Edits to a minibinder against 2-deoxy-scyllo-inosamine dehydrogenase

The starting design is a helical minibinder of 91 residues, modelled with its third and fourth helices against a bacterial 2-deoxy-scyllo-inosamine dehydrogenase. All structures and binding outcomes here are computer predictions, not measurements.

Target sequence: MRAVTLFGGDLRFVDTHSAPTTVANESIVDVRLVGICETDLQLVRGYMDFEGVLGHEFVGIAADGPLQGERVVGEINCPCGNCDYCNSGVGNHCPNRTVLGILNRDGAFADQLQLPHLNLHRVPDNVPDELAVFTEPLAAAFQIPAQIDVTQFQNVAVMGCGRLGFLCAQVLASHGCNVTGIDKHAYKLALLEQLEYSIDTLLLDDALQNFIPRYDLVIDCTGSPTGLETALKFVKPHGVVVMKTTISTAHQLSLAAVVIHEITILGSRCGPFKPALQALANESINVQPLIADIVPLEDAVDAFQRAQQGTLKILLDVSGDHCETEEEEQADSESEQDTDNAE

Starting binder sequence: GYQEKYDEIVEAVNEYFEEEKEEILEELFDKLKELLEELIEEGLDEEGKKTLRQLVDVQGQLYTYIEQNSTDERLKDIPDMADDLIAKILN

Modelled complex:
Amino acid sequence: MRAVTLFGGDLRFVDTHSAPTTVANESIVDVRLVGICETDLQLVRGYMDFEGVLGHEFVGIAADGPLQGERVVGEINCPCGNCDYCNSGVGNHCPNRTVLGILNRDGAFADQLQLPHLNLHRVPDNVPDELAVFTEPLAAAFQIPAQIDVTQFQNVAVMGCGRLGFLCAQVLASHGCNVTGIDKHAYKLALLEQLEYSIDTLLLDDALQNFIPRYDLVIDCTGSPTGLETALKFVKPHGVVVMKTTISTAHQLSLAAVVIHEITILGSRCGPFKPALQALANESINVQPLIADIVPLEDAVDAFQRAQQGTLKILLDVSGDHCETEEEEQADSESEQDTDNAE
Amino acid sequence: GYQEKYDEIVEAVNEYFEEEKEEILEELFDKLKELLEELIEEGLDEEGKKTLRQLVDVQGQLYTYIEQNSTDERLKDIPDMADDLIAKILN
Repeated sequence: MRAVTLFGGDLRFVDTHSAPTTVANESIVDVRLVGICETDLQLVRGYMDFEGVLGHEFVGIAADGPLQGERVVGEINCPCGNCDYCNSGVGNHCPNRTVLGILNRDGAFADQLQLPHLNLHRVPDNVPDELAVFTEPLAAAFQIPAQIDVTQFQNVAVMGCGRLGFLCAQVLASHGCNVTGIDKHAYKLALLEQLEYSIDTLLLDDALQNFIPRYDLVIDCTGSPTGLETALKFVKPHGVVVMKTTISTAHQLSLAAVVIHEITILGSRCGPFKPALQALANESINVQPLIADIVPLEDAVDAFQRAQQGTLKILLDVSGDHCETEEEEQADSESEQDTDNAE
Repeated sequence: GYQEKYDEIVEAVNEYFEEEKEEILEELFDKLKELLEELIEEGLDEEGKKTLRQLVDVQGQLYTYIEQNSTDERLKDIPDMADDLIAKILN
């Protein structure tokens, strides 16, 4: 089968990878569309020493199992089911878990993938593939209201208005929060202008001058080692800082403000798929502005290079239904055919 | 309004390419100039929002490319000037 593999730090497109075989309680999924994530880029750089097929953001059709024939998306953490963490309801933290395209499990950048039946969720009929492929990252943004009652917070800041901050800002606005996006760069704040939600924007340097604004809730989506320190400047006493950033580099930070102002700091990672799918289906969350391009799976190596240089998401078309070939582009241009081609 | 800041960006690009030749950067700066001019004319209406999304992509590419491939500080100043103009239009 076609696959995008990483072995010995060597990223390749191949057509000779072995297809998955039937495993008890797992489904084979025929992949349709996938997204490149920052985590995939870090794996290519040697993070976690992963070897195998990359990819963890997908939409596909279940080839077997309880959802056979249905369009599906999938949760990436595959717990063992037999450890203390699994038995106590924290299976996403199972020490024996595999993770789709990240840890000891071949991923989604291929013709087929395999996930436990329980990891799969049916995609509503009115949600197109191009939106459904965002379910995993959107679910991560929905973890915030799953962990805390955000309706009690009036004024909320989202720091870092890239891909994840864009999603978090909408999720919080959809819950009735007054959201301010904060970023070092105005062009990242410009993404928020694509939304129907009225989200205030603020440059970081302007925010730090004279009278620093204060918020009930601050979300750190910066990816910066200084993100928490900066978030502590924006949070009110008794407020909450939610960290969506994972940083491997050490940064020295005084926690005096946490004690003095009685701040709660909350870690936040993967989230629930059901609210994410509902939000895509009812159009309360718009992911369309995040799409930079859709290219064939065969072009994955070049797409990875482009993804390292861009703010927006590149999607890989696996099924052949989402992007035009050079032949199709010429035919559509010459004949003016009104056909639904991939973007 | 914004025309003076746009003219400053154009001048800075022209001064750089009088001394240096980089085809990739020249293409990216040409796209930047075109999109900024369109945004100034359109503002934040539907067409302006489409232009603004394209600027997000071009600015991201410029910052990343310059950080990875250049030590010339003048190159960093140009996308910073464009970012300041975007900030004023957003305000």

On binder helix 3, K49, L52, V56, Q59 and Y63 follow the target's mostly helical stretch from Q194 back to H185. Binder R53 meets target P289, while Q61 and T64 meet target Q309. On helix 4, D83, I86 and L90 lie along the target from H185 to E193.

The first trial is K49F, on helix 3, where the lysine's backbone hydrogen bonds to target Q194. In the prediction, the K49F variant looks like a far worse binder than the starting design. It cannot be placed reliably on the target. An aromatic ring may suit the polar surroundings of target E193 and Q194 less well than a flexible, positive side chain.

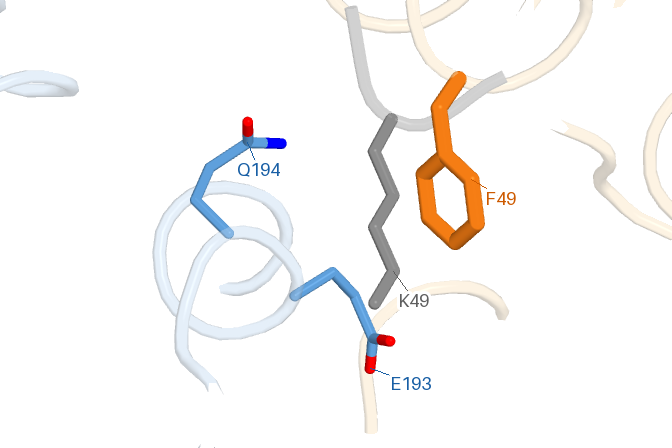
K49F overlaid on the earlier pose, with the old side chain in gray, the new one in orange, and target E193 and Q194 in blue. Only one of the repeated predictions is pictured each time, with dashes for its possible hydrogen bonds; some don't hold up in repeat predictions, and the text doesn't count them.

Again from the starting design, L52I changes a helix 3 leucine that rests on target A190 and E193. As a result of L52I, predicted affinity decreases sharply. No dependable binding arrangement emerges. The two side chains are equal in size, so shape is the likely issue: isoleucine branches next to the backbone and is less comfortable in a helix.

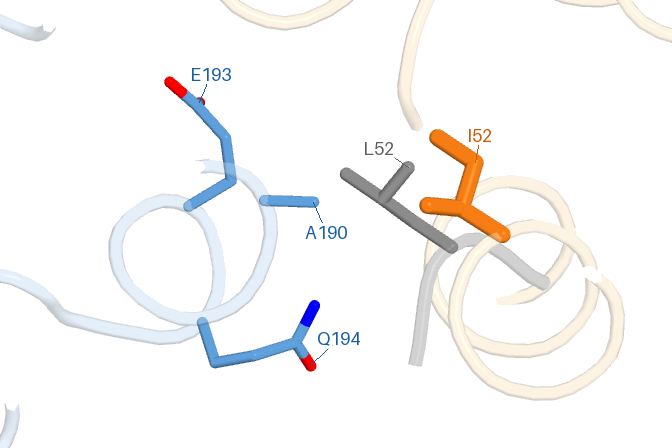
L52I overlaid on the earlier pose, beside target A190, E193 and Q194.

K49G/Q68M removes the side chain beside target Q194 and replaces a helix 3 glutamine that only grazes target Q309. For the modelled complex, this is an affinity-reducing change. The binder's placement becomes uncertain. Glycine could loosen the helix, but its effect cannot be separated from that of the methionine.

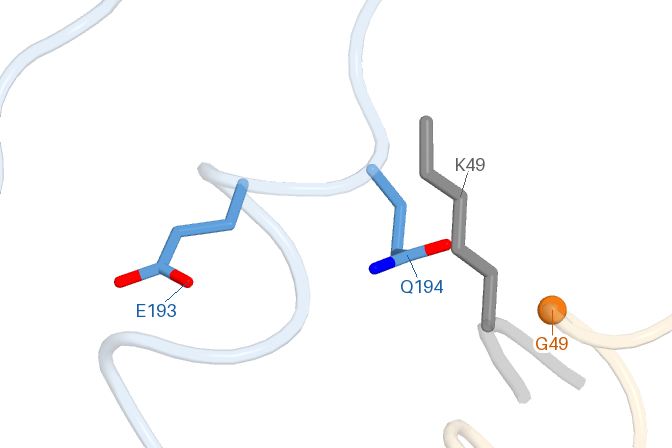
K49G with target E193 and Q194.

R53Y replaces the helix 3 arginine lying against target P289. Variant R53Y behaves in the calculation as a severely compromised binder. With no trustworthy pose, there are no new contacts to read. Perhaps a rigid ring cannot fit where the arginine bends. The starting design remains the best design so far.

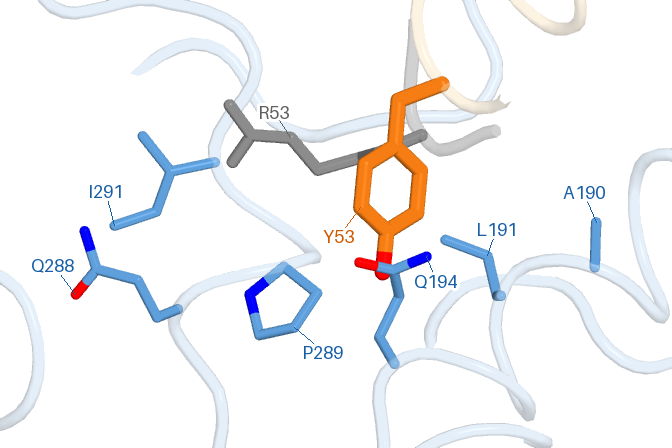
R53Y overlaid on the earlier pose, among target L191, Q194, P289 and I291.

P79A/I86L edits helix 4, where P79 has no consistent target contact and I86 touches target A186 and Y187. P79A/I86L is predicted to leave the binder holding the target more tightly. A79 also lacks a steady contact, and L86 leans only on Y187. Binder R53 gains target L191 and binder L90 gains A186, while binder L52 and V56 lose E193 and L312 respectively. These exchanges do not clearly explain the gain. Removing proline may steady the helix, or leucine may fit better. Both edits are carried forward.

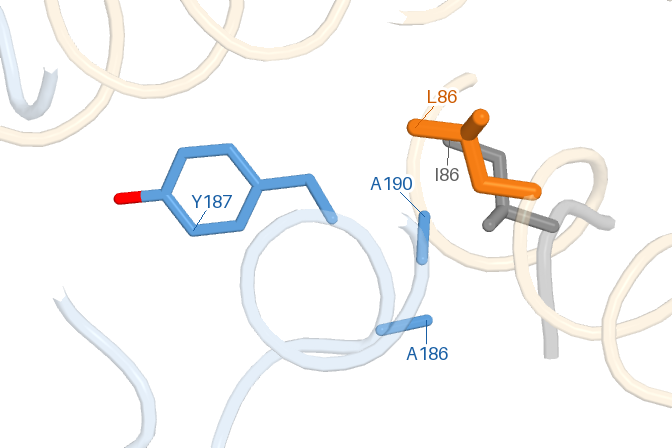
I86L with target A186, Y187 and A190.

K49R/A87F changes the lysine beside target Q194 and a helix 4 alanine that scarcely reaches target A186 and L203. The modelled variant looks like a better binder than the best design so far. R49 keeps the backbone hydrogen bond and also lies against Q194, while F87 makes full contact with A186 and L203. Binder V56 regains target L312, though R53 and L90 lose some packing. The ring plausibly covers hydrophobic surface that alanine leaves open, and arginine preserves the positive charge, but neither edit is tested alone. Both are kept.

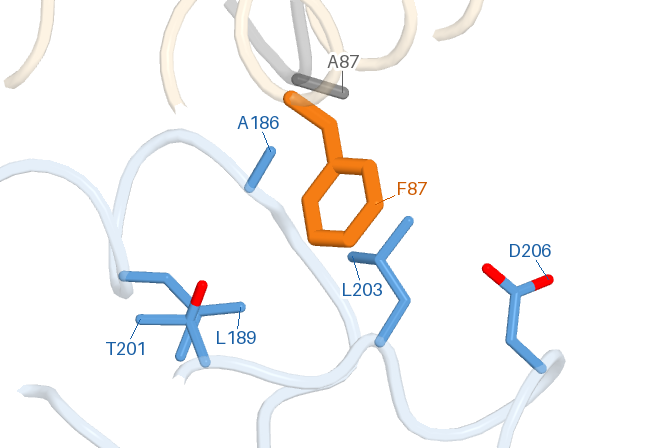
A87F with target A186, L189, T201 and L203.

V56D/F87D puts aspartate on both contacting helices. Binder V56 sits against target Y187, L191 and L312, and F87 against target A186 and L203. As a result of V56D/F87D, computed affinity falls steeply. The variant has no well-defined position on the target. A likely cause is the cost of taking charged groups out of water and setting them against mostly nonpolar surface, though either edit could dominate.

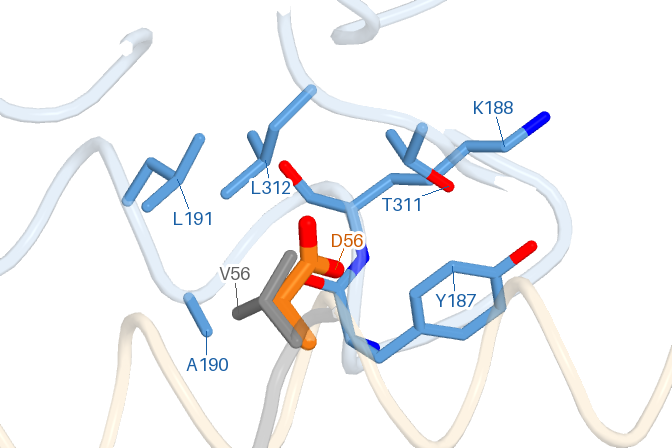
V56D overlaid on the earlier pose, facing target Y187, L191 and L312.

L44M/D83Y alters a binder loop leucine that brushes target E193, and the helix 4 aspartate that touches target H185 and A186 and hydrogen bonds to the backbone of A186 and Y187. For the predicted complex, this is a strongly affinity-reducing change. No reliable pose results. Target A186 and Y187 begin a helix, where free backbone NH groups welcome a carboxylate. Losing that pairing is the likelier cause, although L44M may contribute.

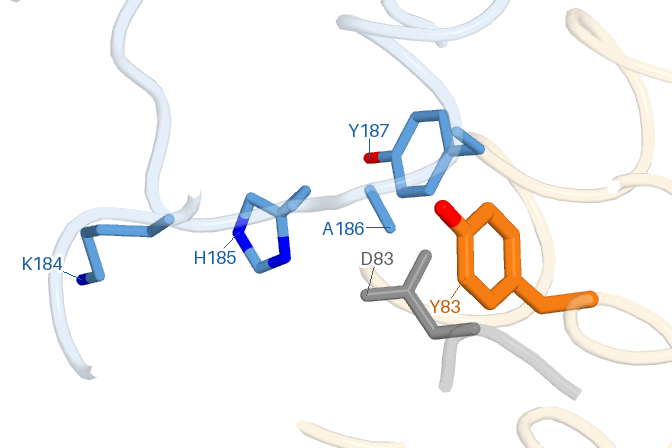
D83Y with target K184, H185, A186 and Y187.

R53I/D83E replaces the arginine on target P289 and lengthens the acid bonded to target A186 and Y187. Variant R53I/D83E behaves as a much weaker binder in the prediction. Locally, little is lost: I53 still touches P289, E83 keeps the hydrogen bonds, and binder D57 gains one to the backbone of target L312. However, binder R49 and Q61 lose their hydrogen bonds to target Q194 and Q309, and L52 leaves target A190. The longer acid, the branched isoleucine or both may shift helix 3 out of its seat.

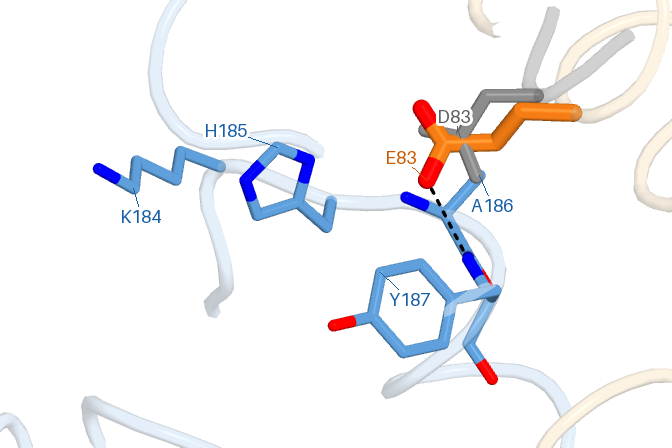
D83E with target K184, H185, A186 and Y187.

R49S/D83Y shortens the arginine lying against target Q194 and swaps the aspartate at target A186 and Y187 for tyrosine. The pair is expected to leave the binder attached far less tightly. Its placement is unresolved. Both variants containing Y83 fare badly, which points toward the missing aspartate, although each carries a second edit.

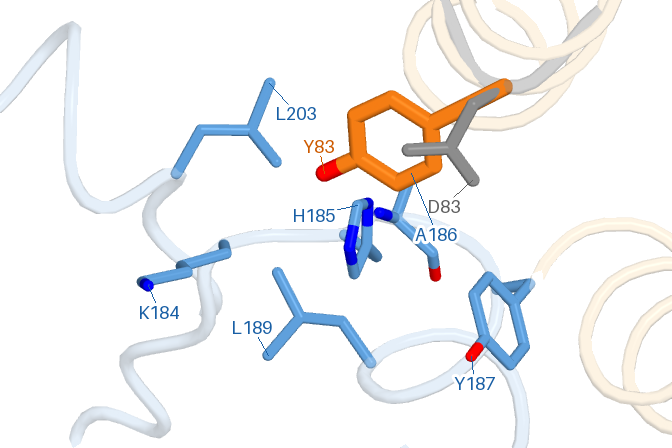
D83Y overlaid on the earlier pose, near target H185, A186, Y187 and L203.

G60I adds a side chain on helix 3, where glycine makes only marginal contact with target Y187, Q309 and T311. In the model, the G60I variant looks like a far better binder than the best design so far. I60 nestles against Y187 and the target loop of G310, T311 and L312. Binder L44 and L52 now touch target E193, and R49 forms a salt bridge with it. Binder V56 loses target L312, and Q61 loses its packing and backbone hydrogen bond with Q309. Filling the gap between the tyrosine and the loop with a hydrophobic group apparently outweighs those losses. G60I is carried forward.

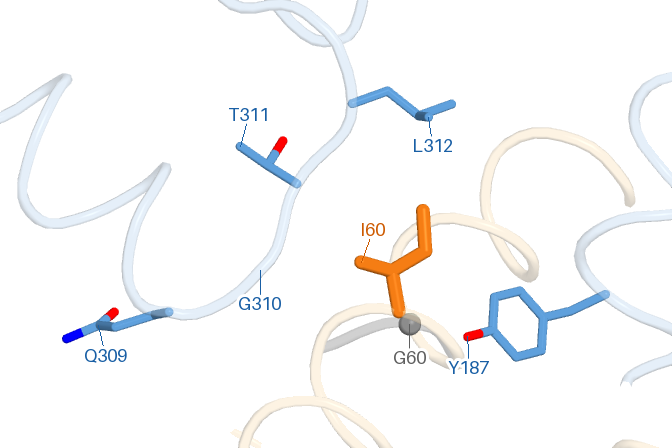
G60I with target Y187, G310, T311 and L312.

One helical turn along, T64F replaces a threonine now resting on target Q309 and G310. As a result of T64F, predicted affinity decreases greatly. The complex cannot be modelled with confidence. The binder probably passes too close to the target here to make room for a phenyl ring.

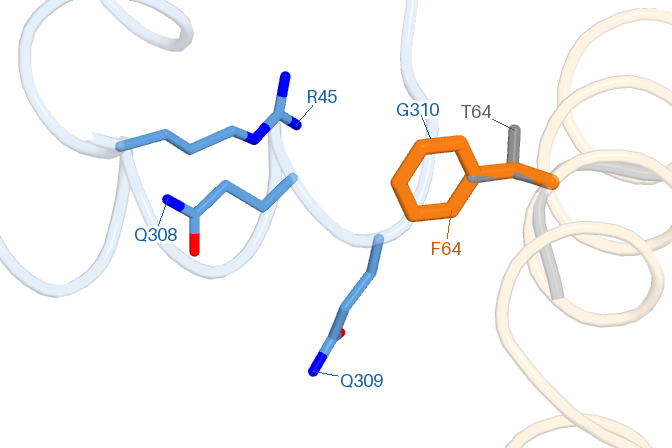
T64F overlaid on the earlier pose, beside target Q308, Q309 and G310.

L90M changes the helix 4 leucine that contacts target L189, A190 and E193. For the modelled complex, L90M is an affinity-enhancing change. M90 touches the same residues. Binder L86 gains target A186, while the R49 salt bridge, the L44 contact with E193 and the V56 contact with target Y187 disappear. The contacts alone do not explain the improvement; the unbranched, flexible methionine may simply conform better to this surface. L90M is kept.

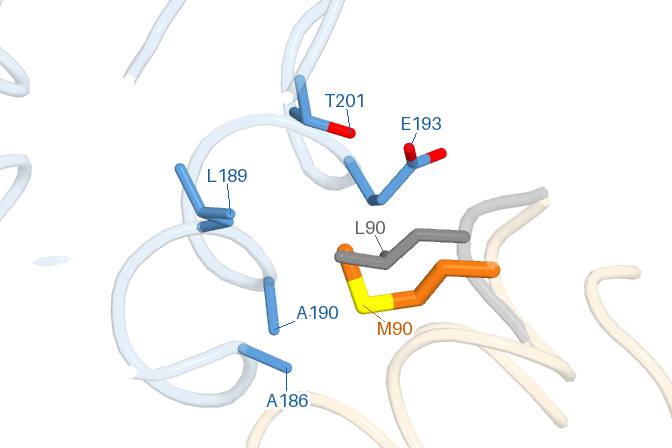
L90M with target L189, A190 and E193.

I60W enlarges the side chain between target Y187 and the loop from G310 to L312. In the prediction, variant I60W behaves as a binder roughly equivalent to the best design so far. W60 retains Y187, G310 and L312 and trades target T311 for K188. Binder V56 regains Y187, and L86 loses target A186. The site seems to accept a much larger hydrophobic group without rewarding the extra bulk. I60 stays.

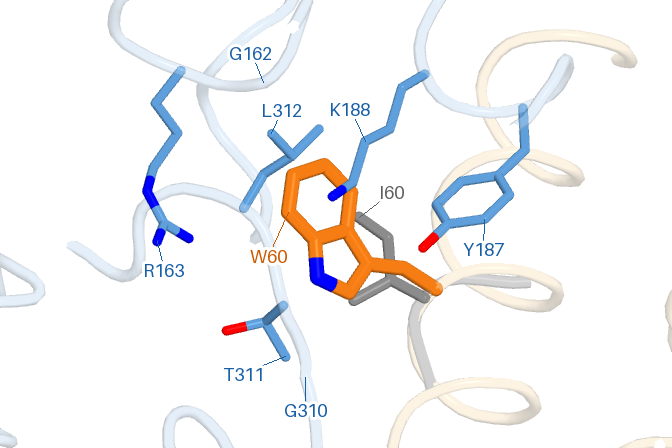
I60W with target Y187, K188, G310 and L312.

L44F/Q61M edits two residues at the margin: binder loop residue L44 skims target E193, and Q61 on helix 3 skims target Q309 and G310. L44F/Q61M is predicted to leave the binder holding the target less tightly. F44 has no persistent contact and M61 remains peripheral, so the interface offers no clear reason. Neither edit is kept.

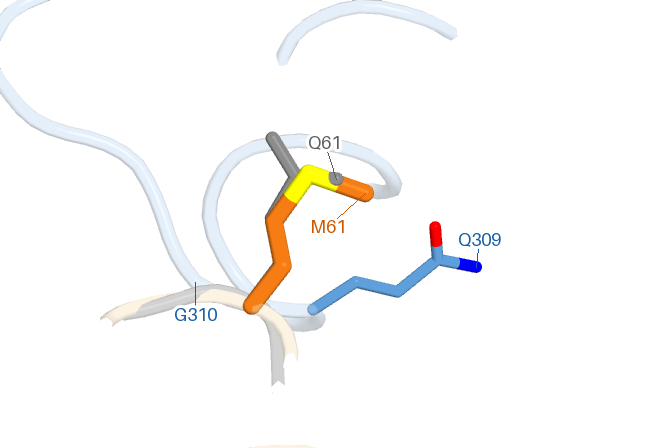
Q61M with target Q309 and G310.

D57W/I60S moves bulk along helix 3. Binder D57 only just reaches target L312, while I60 contacts target Y187, G310, T311 and L312. As a result of D57W/I60S, computed affinity drops a long way. W57 spreads over target A292, L312 and I314, but S60 touches only Y187. Binder R53 also loses a hydrogen bond to the backbone of target P289, and F87 loses target T201. Reopening the gap at position 60 would fit the results with glycine, isoleucine and tryptophan there, though W57 may also displace the helix.

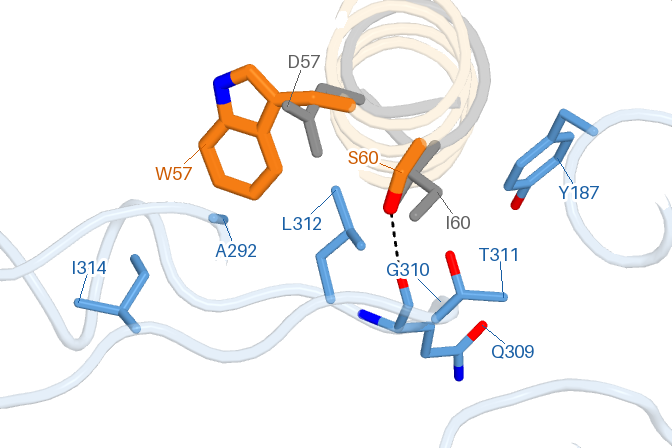
D57W/I60S with target Y187, A292, L312 and I314.

D83F replaces the aspartate that touches target H185 and bonds to the backbone of target A186 and Y187. For the predicted complex, D83F is a heavily affinity-reducing change. No convincing pose is found. This edit stands alone, so the loss belongs to position 83. Phenylalanine's side chain is bulky and cannot make the aspartate's hydrogen bonds, which supports the idea that the start of this target helix prefers a compact acceptor.

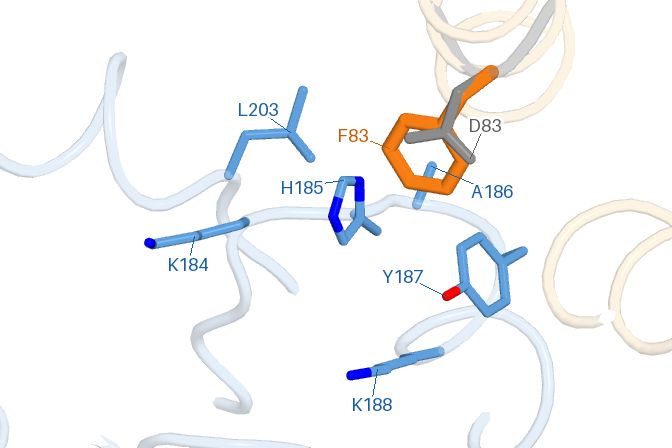
D83F overlaid on the earlier pose, near target H185, A186 and Y187.

The best design overall carries K49R/G60I/P79A/I86L/A87F/L90M. It is predicted to bind far better than the starting design, and its interface is modelled with confidence.

Final binder sequence: GYQEKYDEIVEAVNEYFEEEKEEILEELFDKLKELLEELIEEGLDEEGRKTLRQLVDVQIQLYTYIEQNSTDERLKDIADMADDLLFKIMN

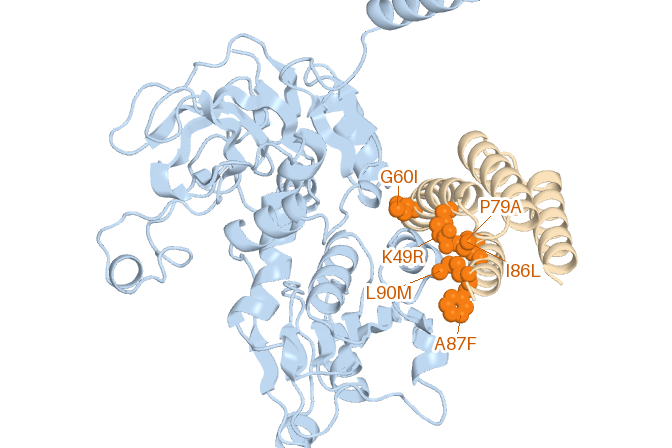
The final complex, with the target in pale blue, the binder in pale orange and the side chains that differ from the start as orange spheres.

The predictions favor a binder that surrounds target Y187 and its helix with mostly hydrophobic packing, held by hydrogen bonds to the target backbone. On helix 3, the clearest gain comes from a substantial hydrophobic side chain at position 60, between Y187 and the target loop from G310 to L312, where isoleucine and tryptophan serve about equally. Binder Q59 and Y63 also flank Y187, V56 covers target L191, and L52 covers target A190 and E193. Binder R49 and R53 hydrogen bond to the target backbone, the first at E193 and the second at P289 and I291, and binder Q68 does so at Q308.

On helix 4, the predictions favor aspartate at 83, facing the backbone of target A186 and Y187. Hydrophobic residues follow: L86 against those same residues, F87 reaching the target strand from T201 to L203, and M90 over target L189, A190 and E193. The support for R49, A79, L86 and F87 comes from paired edits, so their individual shares are unknown.

The predictions disfavor the aromatic replacements tried at binder positions 49, 53, 64 and 83, and isoleucine at 52. Less directly, the paired edits argue against aspartate at 56 and 87, serine at 60, and the combination of isoleucine at 53 with glutamate at 83, which keeps its local contacts while others are lost across the interface.